User: The target is a DinB family protein from Thermaceae. Where does this 84-residue minibinder sit on it?

Target: MDKAELKRIIAAHDWLWAQWWPALLTLSPQQARQAVGGSFPSLSATTAHMVWAEAAWLERLRGRAPMPAPAHPADLEGLYGLWQQIAAERQDWLEHADPDARITYTYSGGTATNTVAEIVLHFISHAHFHRGQLASQMRLLGLQPPSVHLIGFFRL

Starting binder: QYENVEEAAESAISKLLKVARKHGEEEEFYELLNKYAPYFTLEQWEDLEEIVEEYKEFDMSIEFLKARLEEFFEYVVKEYEENN

The predicted pose of the binder on its target:
């Protein structure tokens, strides 16, 4: 994967978020916090996990340890603000990124080394896995989730 | 995917207690698991394992994990009471 391809898949990821944030930001506090199922059983809990997971990977890509996520994350508006900051910092990092560079990082299972390209593919895939959970949670609340996938971006 | 609830429970419990042991909290988590285990479905044991695996991968904080577990266990009890 070259740098142009890396930038393009990150743009697809952000395009998916651009569809999802408006849907999430229109929720009432009750809808956002209502437990309906899954490992992170509310829309706000799932979204919080997704945003802090992106933050953790950005810190690792920058050669830093992830910052501890708070026990009680912000509401959806606060999470959107945090995500916007993470996305902006990722854009700055991306200007000088090398897809083939090897990143060594620690996690609870030990120490690992992966390429930048592998890490980016992982955090994009991880986010979309949880978007499936968000879609199911929205339907359980009687809401219509965004119907968007990566292939839609590549058709543009 | 597990063939039965006992296999799923053993896997999730072992993984959660390994995390708890690293933080010196194994006894507290063992007591919580014993309290809530009777309420779990097979799918909910798989959900618990997902929570633990996500925590391990992202190394977010033990406080974040505890808050997510509390939220999840409350939901598990609520579901059990609504169906029984």
């Amino acid at each position: 994967m070259d740098k142009a391809e890396l930038k393009r898949i990150i743009a697809a990821h952000d395009w998916l978020w651009a569809q999802w944030w408006p849907a999430l930001l229109t929720l009432s506090p009750q809808q956002a916090r209502q437990a309906v199922g899954g490992s992170f059983p509310s829309l706000s809990a799932t979204t919080a996990h997704m945003v802090w997971a992106e933050a953790a990977w950005l810190e690792r890509l920058r050669g830093r340890a992830p910052m501890p996520a708070p026990a009680h994350p912000a509401d959806l508006e606060g999470l959107y603000g945090l995500w916007q900051q993470i996305a902006a910092e990722r854009q700055d990092w991306l200007e000088h990124a090398d897809p083939d560079a090897r990143i060594t990082y620690t996690y609870s299972g030990g120490t690992a080394t992966n390429t930048v390209a592998e890490i980016v593919l992982h955090f994009i895939s991880h986010a979309h896995f949880h978007r499936g959970q968000l879609a199911s949670q929205m339907r359980l609340l009687g809401l219509q989730p965004p119907s968007v996938h990566l292939i839609g971006f590549f058709r543009l | 995917q597990y063939e039965n609830v006992e296999e799923a429970a053993e896997s999730a419990i072992s993984k959660l207690l390994k995390v708890a042991r690293k933080h010196g909290e194994e006894e507290e988590f063992y007591e919580l698991l014993n309290k809530y285990a009777p309420y779990f479905t097979l799918e909910q044991w798989e959900d618990l394992e997902e929570i633990v695996e996500e925590y391990k991968e992202f190394d977010m904080s033990i406080e974040f994990l505890k808050a997510r577990l509390e939220e999840f266990f409350e939901y598990v009890v609520k579901e059990y009471e609504e169906n029984n």

Advisor: The site spans target helices bearing His49, Trp52, Trp57, His126 and His130, and loops around Ser39, Ala69 and Ser108. The binder meets it mainly through helices 3 and 4 and their connecting loop. All structures and binding effects here are model predictions, so experiments might show something different.

User: What does changing the binder's aspartate 59 to threonine do?

Advisor: It is predicted to weaken binding. This loop residue trades a hydrogen bond with target Ser108 for one with target Arg60, while its neighbours lose contacts with target His122, Ala56 and Trp52. Those losses may outweigh the gain.

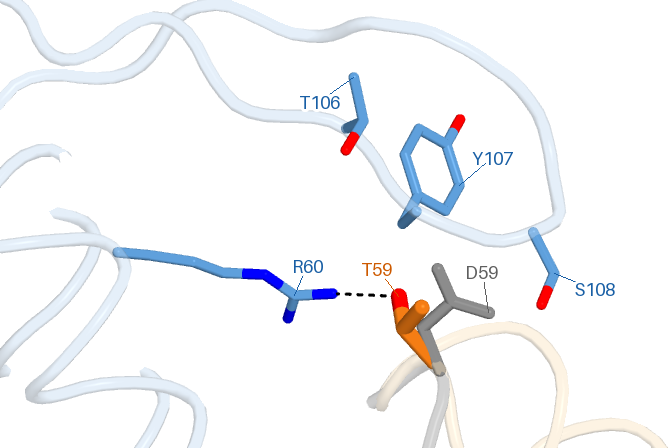
Aspartate 59 to threonine, with the old side chain gray, the new one orange, and target Arg60, Tyr107 and Ser108 blue. In every panel, a dashed line is a polar contact in that particular model; the text counts only contacts that most of the models share.

User: And tyrosine 75 to phenylalanine?

Advisor: Expected affinity is about the same. The helix 4 ring still lies against target Ala35, Val36, Gly37 and Pro41, so the lost hydrogen bond to the Val36 backbone seems dispensable. The starting design remains the current lead.

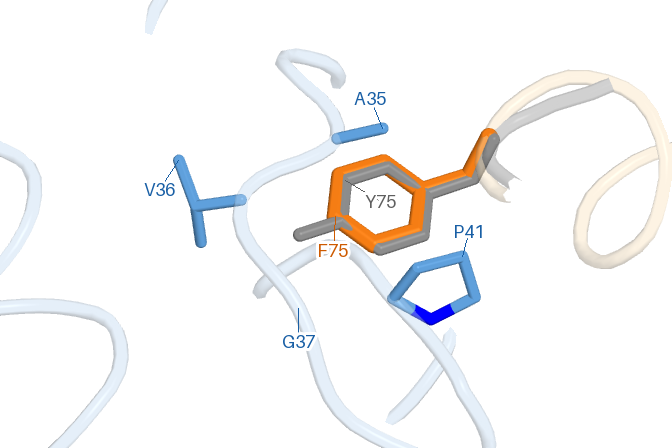
Tyrosine 75 to phenylalanine, beside target Ala35, Val36, Gly37 and Pro41.

User: What about aspartate 47 to asparagine with serine 61 to methionine?

Advisor: The pair is expected to reduce affinity sharply. In the current lead, Asp47 on helix 3 touches target Gly38 and Ser39, and loop residue Ser61 hydrogen-bonds to the backbone of target Ala69. The variant cannot be placed reliably, and neither substitution can be singled out.

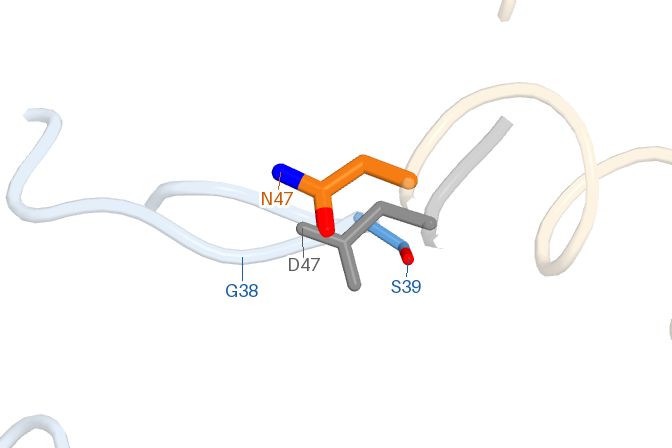
Aspartate 47 to asparagine, near target Gly38 and Ser39.

User: Aspartate 47 to serine with glutamate 71 to leucine?

Advisor: Predicted binding is far weaker. Both original residues meet one target loop, with Glu71 on binder helix 4 touching its Pro41. No dependable bound structure emerges. Losing binder Asp47 may matter, but again it does not change alone.

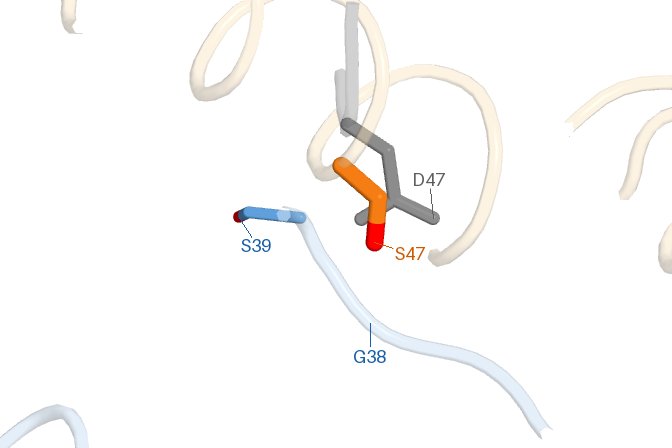
Aspartate 47 to serine, near target Gly38 and Ser39.

User: How about glutamate 54 to aspartate plus phenylalanine 72 to histidine?

Advisor: Together they are predicted to weaken binding greatly. Binder Glu54, on helix 3, hydrogen-bonds to target His49, His126 and His130, while Phe72, on helix 4, rests against target Ser39. The shorter aspartate might not reach the histidines, though the variant's placement is uncertain and either change could be responsible.

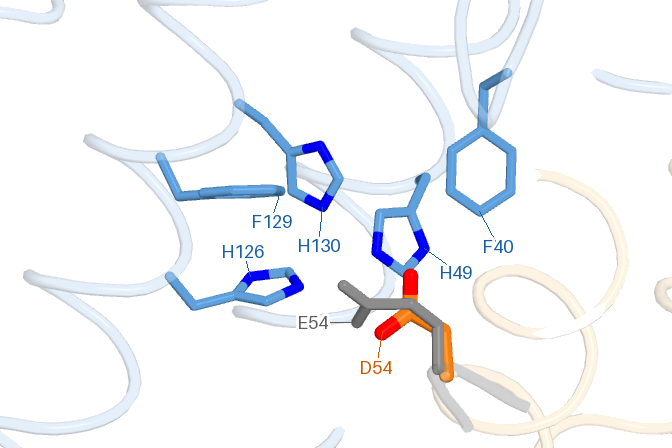
Glutamate 54 to aspartate, with target His49, His126 and His130.

User: Tyrosine 75 to glutamine?

Advisor: A large drop in affinity is expected, with no trustworthy binding geometry. Since phenylalanine is tolerated, the target loop around Val36 and Pro41 probably needs a broad ring surface that flexible, polar glutamine lacks.

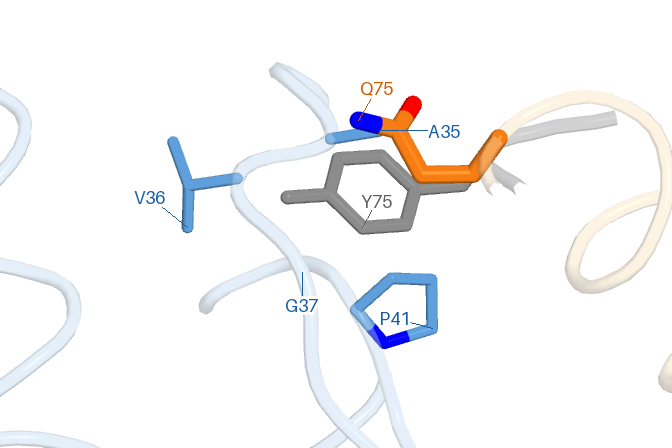
Tyrosine 75 to glutamine, beside target Val36, Gly37 and Pro41.

User: What happens with glutamate 50 to lysine?

Advisor: This is predicted to weaken binding severely. Glu50, on binder helix 3, hydrogen-bonds to target Ser39 and Gln133 and lies against Phe129. Lysine reverses the charge and cannot accept hydrogen bonds, a plausible cause, although its own contacts are unresolved.

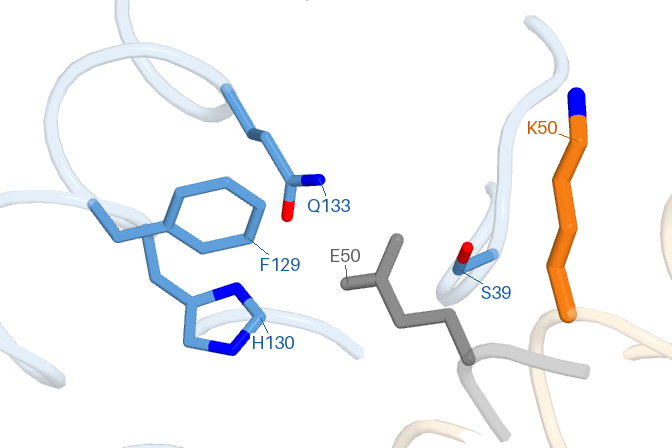
Glutamate 50 to lysine, with target Ser39, Phe129 and Gln133.

User: And glutamate 57 to methionine?

Advisor: It is expected to reduce affinity greatly. The helix 3 glutamate touches target Trp57 and hydrogen-bonds to target His122. Methionine presumably cannot replace that polar interaction, but the modelled complex is too uncertain to confirm this.

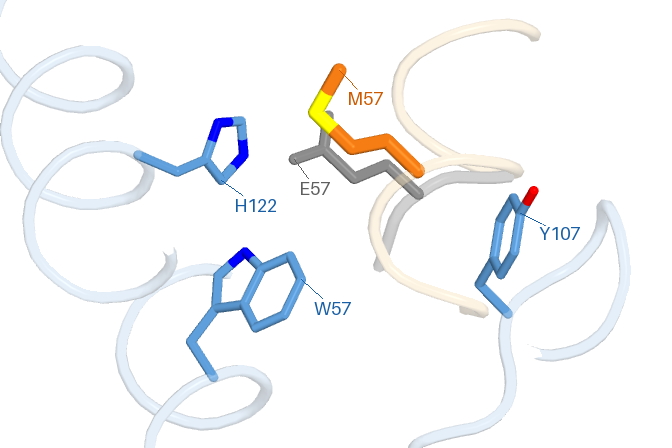
Glutamate 57 to methionine, with target Trp57, Tyr107 and His122.

User: Lysine 56 to valine together with phenylalanine 64 to tyrosine?

Advisor: This variant is predicted to strengthen binding and becomes the current lead. On helix 3, Val56 keeps the backbone hydrogen bond to target Ser108 and adds contact with target Tyr107, whose ring may suit a compact nonpolar neighbour. On helix 4, Tyr64 retains target Ala69 and Pro70 but exchanges Pro73 for Ala71. Either substitution, or both, could supply the gain.

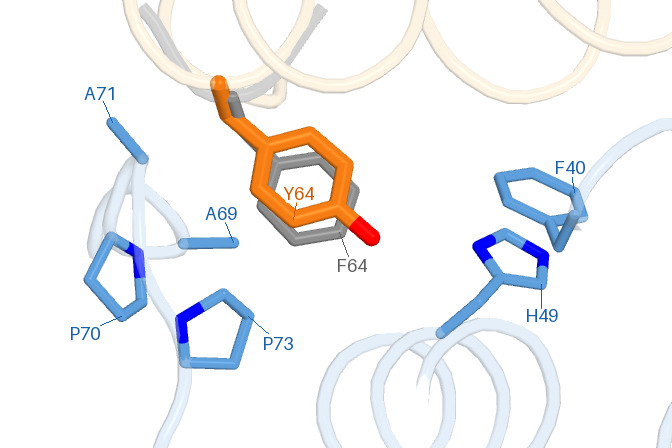
Phenylalanine 64 to tyrosine, with target Ala69, Pro70, Ala71 and Pro73.

User: On that background, what does asparagine 4 to threonine do?

Advisor: It leaves predicted binding essentially unchanged. Neither residue at this loop position has a lasting contact with the target, and the current lead keeps asparagine.

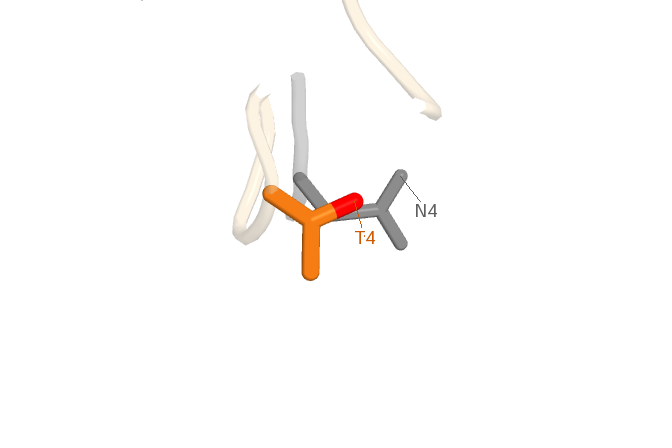
Asparagine 4 to threonine, with no target residue close enough to draw.

User: Arginine 68 to alanine?

Advisor: Affinity is expected to fall. From binder helix 4, Arg68 lies against target Phe40 and hydrogen-bonds to the backbone of target Ala71. Alanine loses that bond and only grazes the ring, so it is probably too short to bridge them.

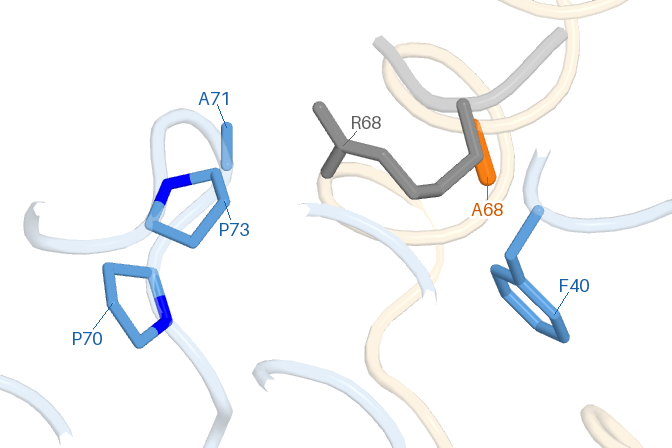
Arginine 68 to alanine, with target Phe40 and Ala71.

User: What about the binder's own phenylalanine 40 to leucine?

Advisor: That is expected to enhance affinity, and Leu40 joins the current lead. Neither side chain in this binder loop steadily touches the target, and binder Phe58 and Tyr64 actually lose some packing. The contacts do not explain the gain.

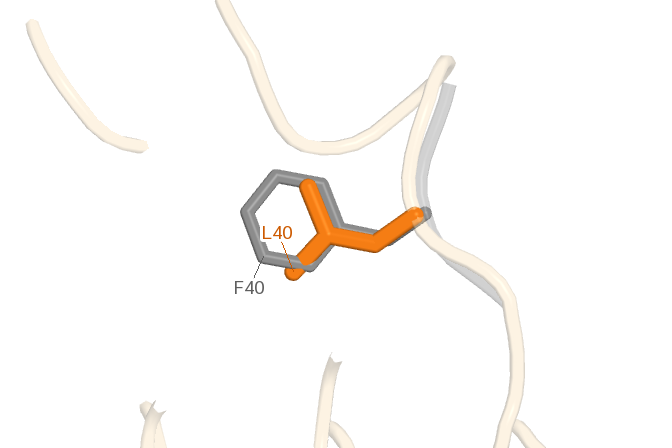
Binder phenylalanine 40 to leucine, with no target residue close enough to draw.

User: Glutamate 54 to aspartate with tyrosine 75 to lysine?

Advisor: Much weaker binding is predicted, without a credible bound arrangement. The pair shortens the acid facing the target's histidines and removes the ring beside target Pro41. Both could hurt, but their effects cannot be separated.

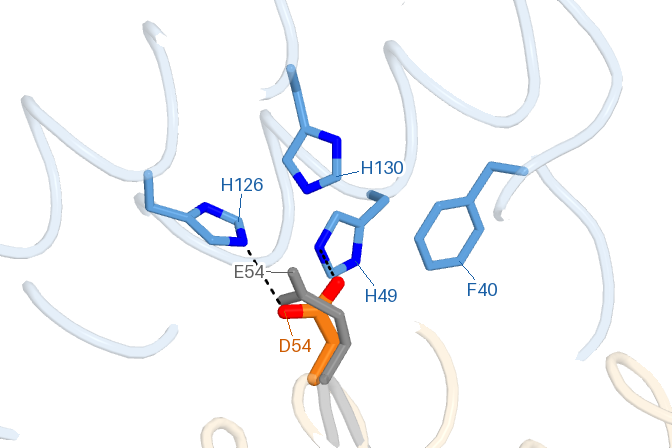
Glutamate 54 to aspartate, with target Phe40, His49, His126 and His130.

User: And methionine 60 to phenylalanine?

Advisor: The substitution is predicted to strengthen binding and is carried forward. This loop residue keeps its contacts with target Trp52 and Ala69 and adds Ala56 and Pro68, suggesting that the ring fills this nonpolar patch more fully. Binder Glu57 also gains a hydrogen bond to target Trp57.

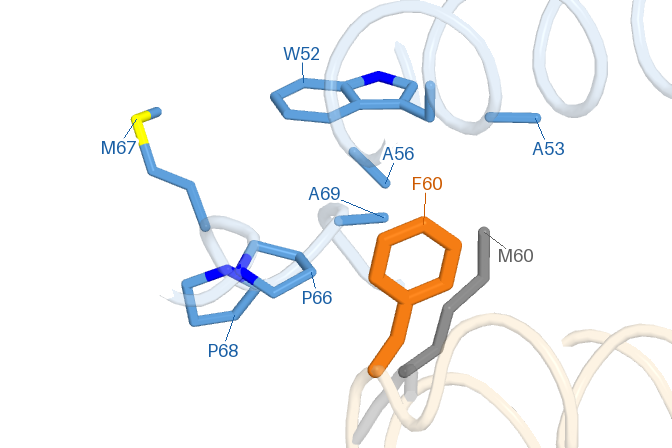
Methionine 60 to phenylalanine, among target Trp52, Ala56, Pro68 and Ala69.

User: How does isoleucine 51 to leucine with arginine 68 to asparagine fare?

Advisor: It is expected to reduce affinity far below that of the current lead. Leu51, on helix 3, keeps target Ser39 and adds target Phe40. Binder Asn68 still touches that ring but lacks the bond to target Ala71. That loss may contribute, as with alanine, though leucine's part is unknown.

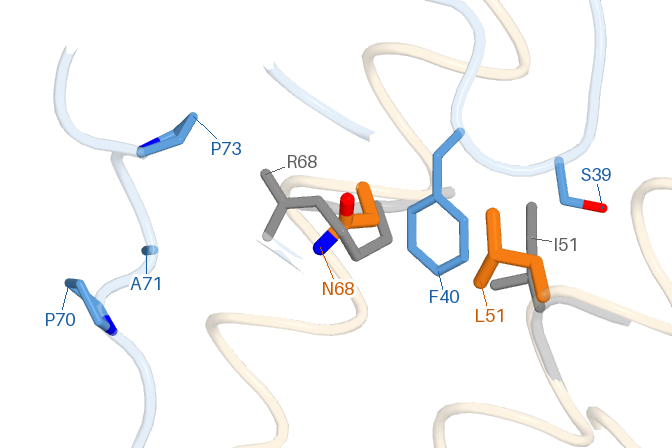
Arginine 68 to asparagine and isoleucine 51 to leucine, with target Ser39, Phe40 and Ala71.

User: Glutamate 54 to glutamine with arginine 68 to phenylalanine?

Advisor: These are predicted to weaken binding greatly. Neutral Gln54 still bonds to target His49 and His126 but loses His130. Binder Phe68 lies against target Phe40, Ala45 and His49 but gives up the bond to Ala71. Extra packing apparently fails to offset the polar losses, though neither change is isolated.

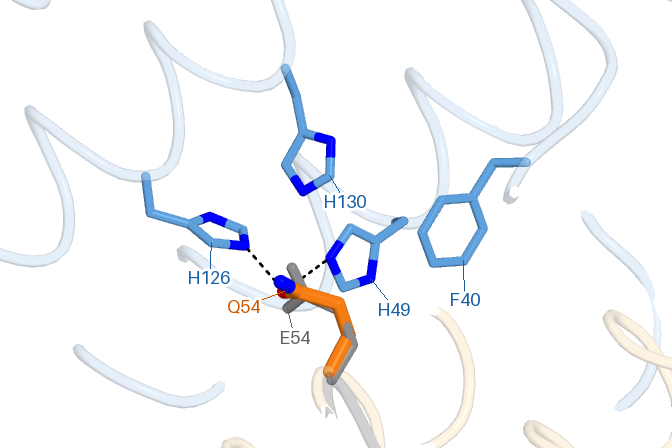
Glutamate 54 to glutamine, with target His49, His126 and His130.

User: Which design is best overall?

Advisor: The variant combining lysine 56 to valine, phenylalanine 64 to tyrosine, phenylalanine 40 to leucine and methionine 60 to phenylalanine. It is predicted to bind far more strongly than the starting design, with a confidently modelled interface.

Final binder: QYENVEEAAESAISKLLKVARKHGEEEEFYELLNKYAPYLTLEQWEDLEEIVEEYVEFDFSIEYLKARLEEFFEYVVKEYEENN

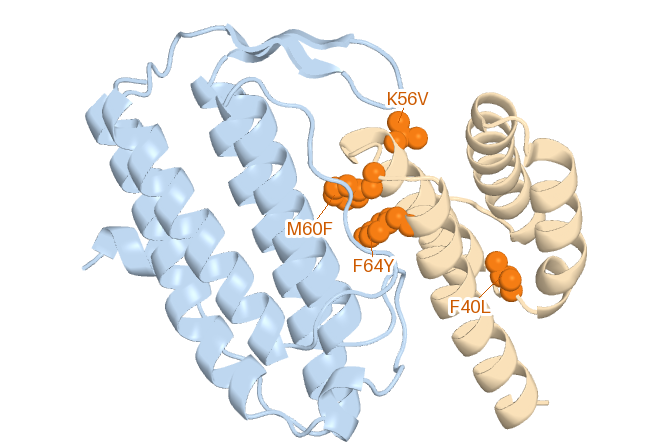
The final complex, with the target pale blue, the binder pale orange and the changed side chains as orange spheres.

User: So what does this target want from a binder?

Advisor: The predictions favor glutamates along binder helix 3: Glu50 for target Ser39 and Gln133, Glu57 for target Trp57 and His122, and Glu54 for the histidine cluster. They also favor keeping binder Asp47, though the evidence for it and Glu54 comes only from paired substitutions.

Around that polar core, they favor binder Phe60 in the nonpolar patch, an aromatic ring at 75, aspartate over threonine at 59, and arginine at 68 to reach the target backbone. Binder Val56 and Tyr64 are supported as a pair, and Leu40 for unexplained reasons. The changes to avoid, on these predictions, are reversing or removing the glutamates' charge, shortening Arg68, and replacing the ring at 75 with a flexible polar side chain.